# Reading a nanobody interface, change by change

The starting design is a nanobody (VHH) that sits against a largely helical patch of a phosphopantetheine-binding protein from Actinomycetes. Nothing here has been measured: the structures and all effects on binding are a model's predictions.

Target sequence: MNAPPSTSEDRQLTVDALRRAVPGLVPEDLDDLADADPLRERLELDSLDFLAFAETLAATARVRIDETDYPDLATLGSCVAFLHRRRASTP

Starting nanobody, numbered sequentially along its chain: QVQLQESGGGLVQAGGSLRLSCAASGTIFSIFSFGWYRQAPGKEREFVAAITSPGRTRYADSVKGRFTISRDNAKNTVYLQMNSLKPEDTAVYYCAVFGDIGPTGLMFFYWGQGTQVTVSS

In CDR2, R56 forms salt bridges with target D46 and D49 and joins T52 against target L48, while R58 rests on target A52. In CDR3, D100 pairs with target R40, and F98, L106 and F109 cover a stretch including target F50, L51 and Y70. CDR1's S33 hydrogen-bonds to target S47, and framework residues E44, F47 and W111 also take part.

## Trial 1

What does T52D do in CDR2? Its predicted effect is negative. Threonine lies against target L48, but the aspartate variant has no reliable pose. Repulsion from the target's nearby D46 is a plausible cause.

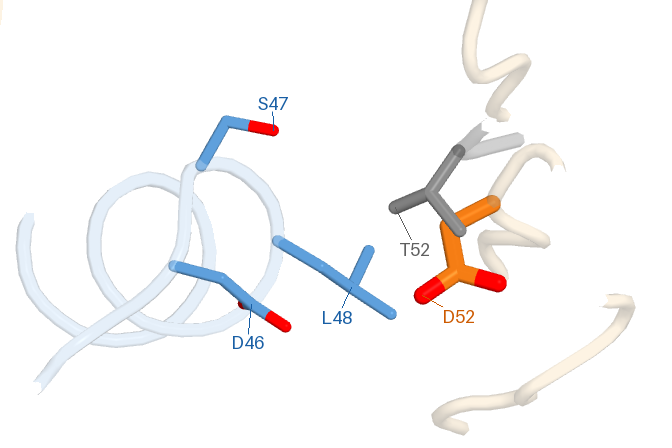
T52D beside target D46, S47 and L48, with the old side chain gray, the new one orange and target residues blue. Dashes in these pictures mark polar contacts in a single prediction; the text counts only contacts that most of the models share.

## Trial 2

How do D100N and L106F fare together in CDR3? They score about level with the current lead and are not kept. N100 gives up the salt bridge to target R40, and residue 106 trades target F50 and Y70 for P71. The changes could be individually neutral or could offset each other.

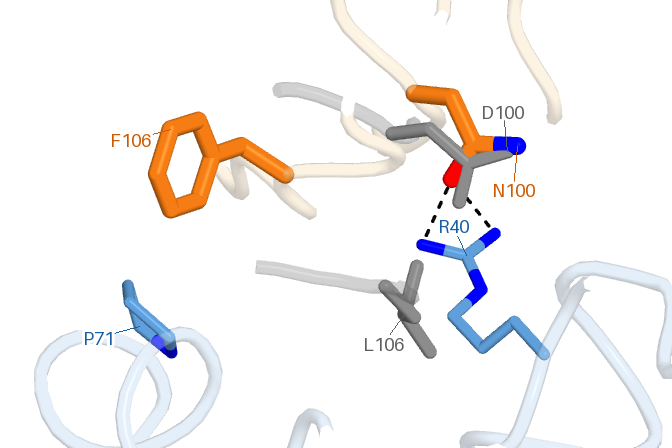
D100N and L106F with target R40 and P71, the old binder overlaid on the new pose.

## Trial 3

Does T104S in CDR3 matter? The prediction hardly moves, so threonine stays. Neither side chain keeps a consistent contact with the target, which may be why losing a methyl group counts for little.

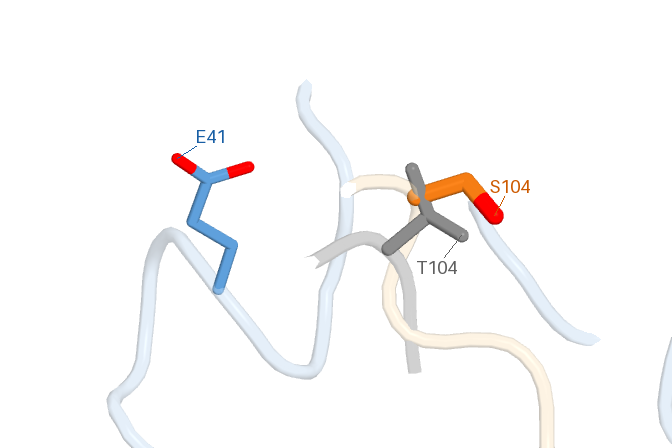
T104S with target E41.

## Trial 4

What follows from R56M in CDR2? The variant scores far below the current lead and cannot be placed with confidence. Methionine might imitate arginine's packing against target L48, but it has no charge to pair with target D46 and D49.

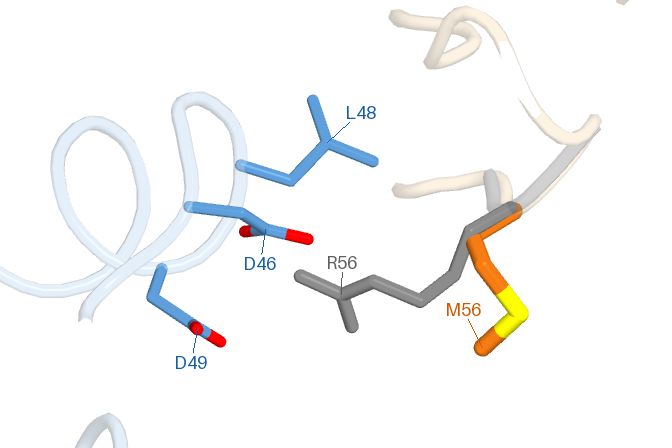
R56M overlaid on the earlier pose, with target D46, L48 and D49.

## Trial 5

How does A50I in CDR2 compare? It scores below the current lead. Alanine only grazes target L48, and with isoleucine the pose is uncertain. There may be too little room for a larger, branched side chain.

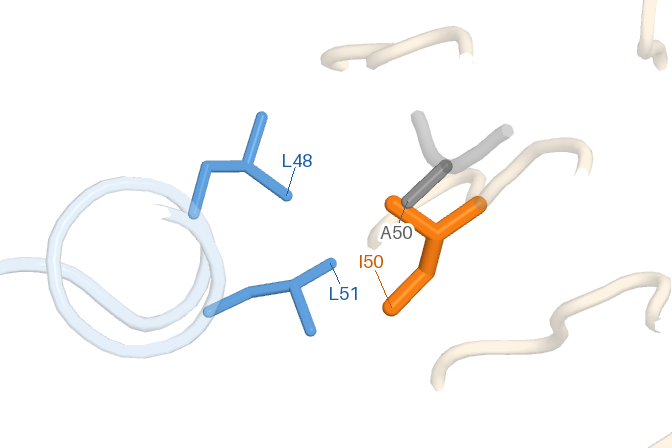
A50I with target L48 and L51.

## Trial 6

What about R56V in CDR2? The predicted effect is strongly negative, with no dependable pose. Short, neutral valine cannot replace the salt bridges to target D46 and D49. Since the longer methionine also does badly, the missing charge is the likelier explanation.

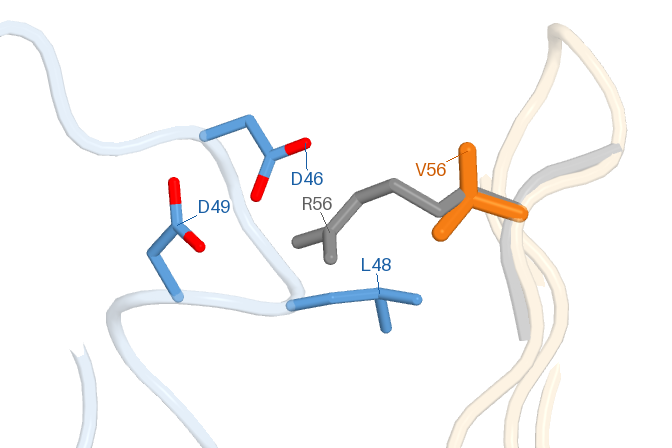
R56V overlaid on the earlier pose, with target D46, L48 and D49.

## Trial 7

What happens with S33R in CDR1 and I51L in CDR2? Together they score far below the current lead. Beforehand, S33 hydrogen-bonds to target S47 and I51 only brushes target L48; afterwards, no convincing pose emerges. Arginine may crowd the serine's site, though neither change is tested alone.

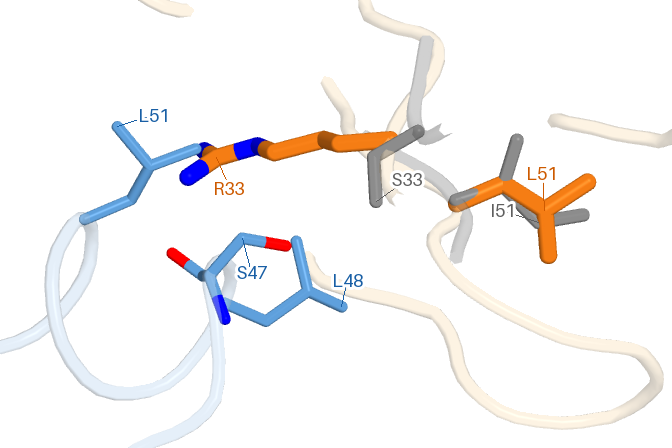
S33R and I51L overlaid on the earlier pose, with target S47, L48 and L51.

## Trial 8

What does G105Q do in CDR3? Its predicted effect is roughly neutral, and the starting design remains the current lead. Glycine just reaches target R40, while glutamine finds no lasting partner despite its length.

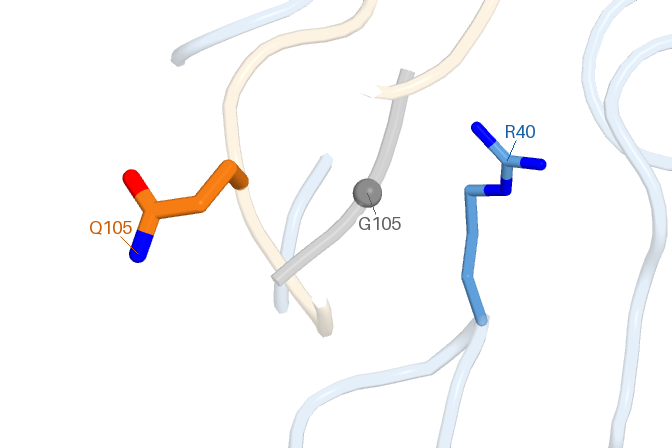
G105Q with target R40.

## Trial 9

How does R58N fare in CDR2? The predicted effect is negative. Arginine's long side chain leans on target A52, whereas the asparagine variant has no settled pose. A short polar residue probably cannot supply that packing.

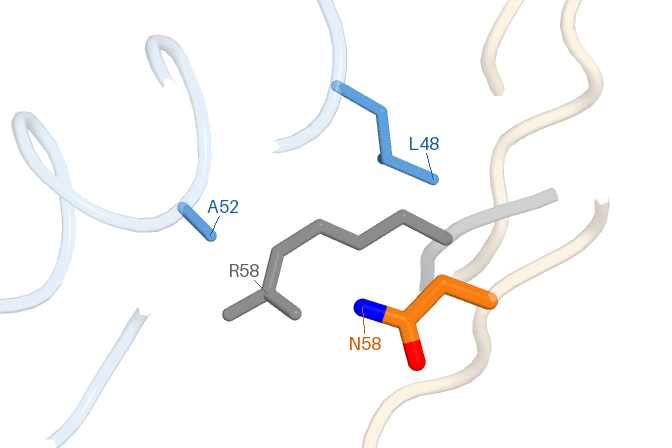
R58N with target L48 and A52.

## Trial 10

What comes of pairing T52N with R58M in CDR2? The pair scores above the current lead, and both changes are carried forward.

N52 keeps the contact with target L48 and adds a hydrogen bond to target D46. Its neutral amide can donate that bond, which the aspartate of trial 1 ordinarily cannot. M58 extends the packing from target A52 to L48 and E55. Elsewhere, binder F47 gains contact with target L51, and binder M107 with target R40. Either change, or both, could account for the gain.

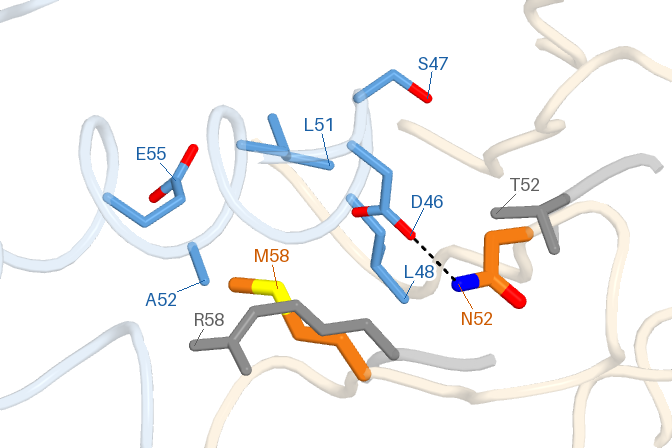
T52N and R58M with target D46, S47, L48, L51, A52 and E55.

## Trial 11

Where do G99Q and F109N, both in CDR3, leave the design? It scores below the current lead. G99's faint contact with target S47 and F109's packing on target E67 and Y70 disappear, and neither new residue engages steadily.

The wider interface shifts too. Binder S33 and N52 lose their hydrogen bonds, and binder R45 nears the like-charged target R64, although binder G102 gains a backbone hydrogen bond to target R40. Losing the aromatic ring may matter, but so may replacing a flexible glycine.

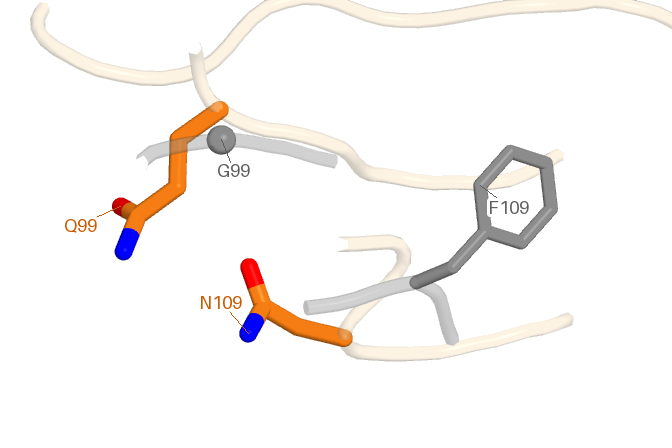
G99Q and F109N, the old binder overlaid on the new pose, with no target residue near enough to draw.

## Trial 12

What does G105R bring to CDR3? The predicted effect is positive, and this variant becomes the current lead. Residue 105 retains the backbone hydrogen bond it now makes to target R40. Arginine adds packing against target R40 and E41, plus a hydrogen bond to the backbone of target L45.

These contacts apparently outweigh having a positive charge close to target R40. Glutamine makes none of them in trial 8, though that trial uses an earlier design.

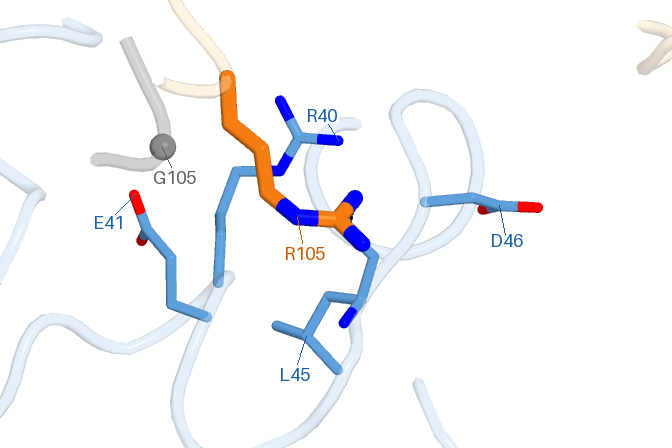
G105R with target R40, E41, L45 and D46.

## Trial 13

How does the design respond to D100E in CDR3? It scores below the current lead. Glutamate preserves the salt bridge to target R40 and also packs against it. Binder M58 loses contact with target L51, while binder R105's charge is no longer close to target R40. These mixed shifts do not clearly explain the decline.

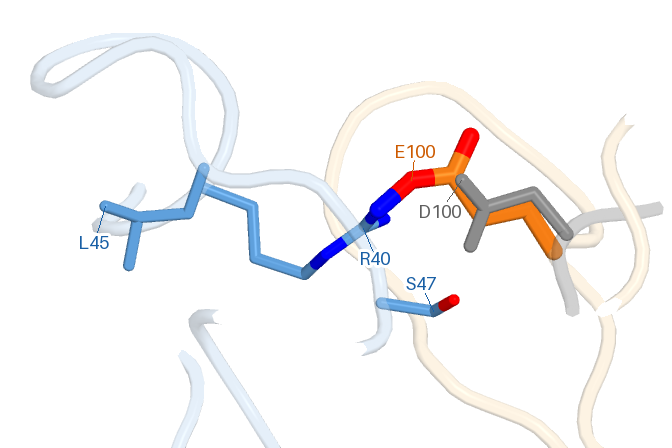
D100E with target R40, L45 and S47.

## Trial 14

What is the effect of R56Y in CDR2 with F109N in CDR3? It is predicted to be strongly negative, and the pose becomes unreliable. The changes remove both the charge facing target D46 and D49 and the ring lying against target L51, E67 and Y70. Trials 4 and 6 suggest that losing R56 could be enough, but the share due to F109N is unknown.

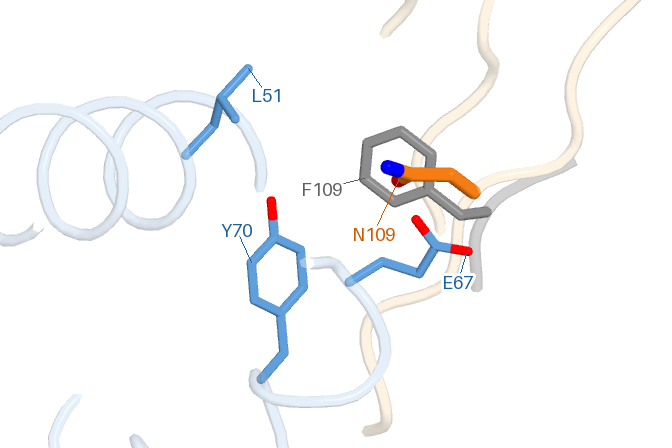
F109N with target L51, E67 and Y70.

## Trial 15

How does M58Y in CDR2 compare? It scores above the current lead and is kept. Tyrosine maintains the packing on target L51, A52 and E55, gives up target L48, and adds a hydrogen bond to target T56. A broad ring with a polar tip seems to suit this helix surface, even though binder W111 loses its hydrogen bond to target E67.

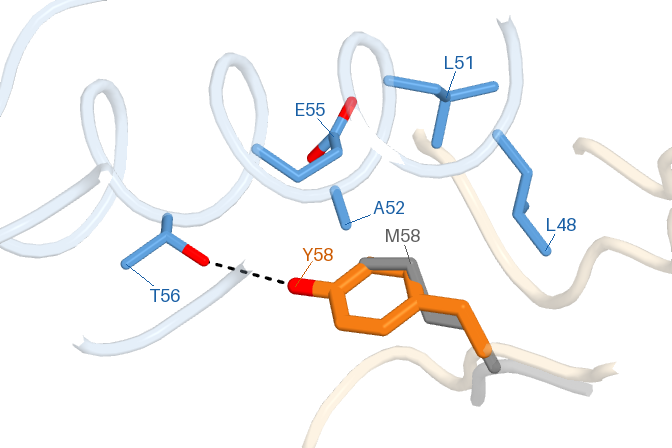
M58Y with target L48, L51, A52, E55 and T56.

## Trial 16

What do S33L in CDR1 and F98Y in CDR3 do together? The variant scores far below the current lead, with no trustworthy pose. In the lead, S33 lightly touches target S47, and F98 nestles against target S47, L48 and L51. Leucine's bulk or a buried tyrosine hydroxyl could disturb that fit, and the two cannot be separated here.

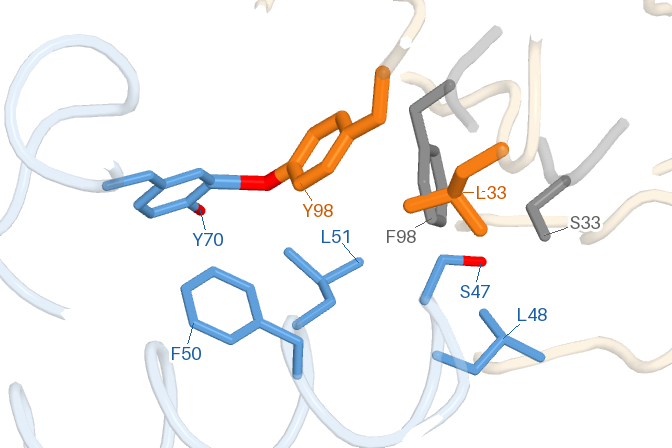
S33L and F98Y with target S47, L48, F50, L51 and Y70.

## The resulting design

The best design comes from trial 15 and carries T52N, R58Y and G105R relative to the start. It scores far above the starting design, and its interface is predicted with confidence.

Final sequence: QVQLQESGGGLVQAGGSLRLSCAASGTIFSIFSFGWYRQAPGKEREFVAAINSPGRTYYADSVKGRFTISRDNAKNTVYLQMNSLKPEDTAVYYCAVFGDIGPTRLMFFYWGQGTQVTVSS

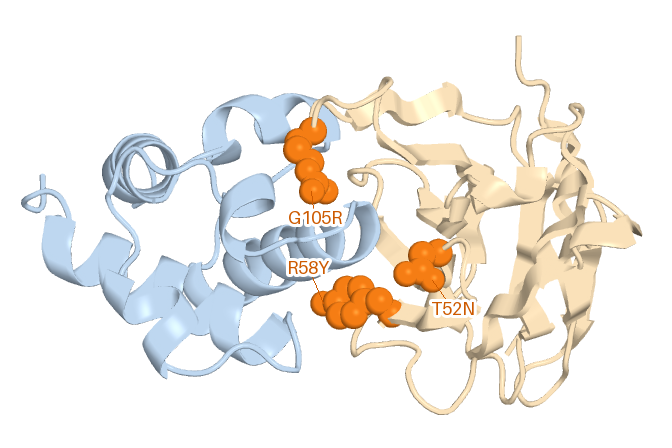
The whole final complex, with the target pale blue, the binder pale orange and side chains that differ from the start as orange spheres.

## What this target wants from a binder

The predictions favor arginine at binder position 56, facing target D46 and D49. Nearby, they favor a long or aromatic side chain at 58, with tyrosine the best tried. A neutral hydrogen-bond donor fits at 52, although its benefit is never isolated. Around target R40, the models prefer aspartate to glutamate at binder position 100 and favor arginine at 105.

Binder F47, F98, M107 and F109 supply the modelled hydrophobic packing across target L48, F50, L51 and Y70. Framework E44 and R45 add salt bridges to target R64 and E67, respectively.

The predictions argue against removing the binder's charge at 56, placing an acid at 52, shortening 58 to asparagine or enlarging 50 to isoleucine. Bulky residues at 33 and loss of the ring at 109 also look unfavorable, though that evidence comes only from paired changes.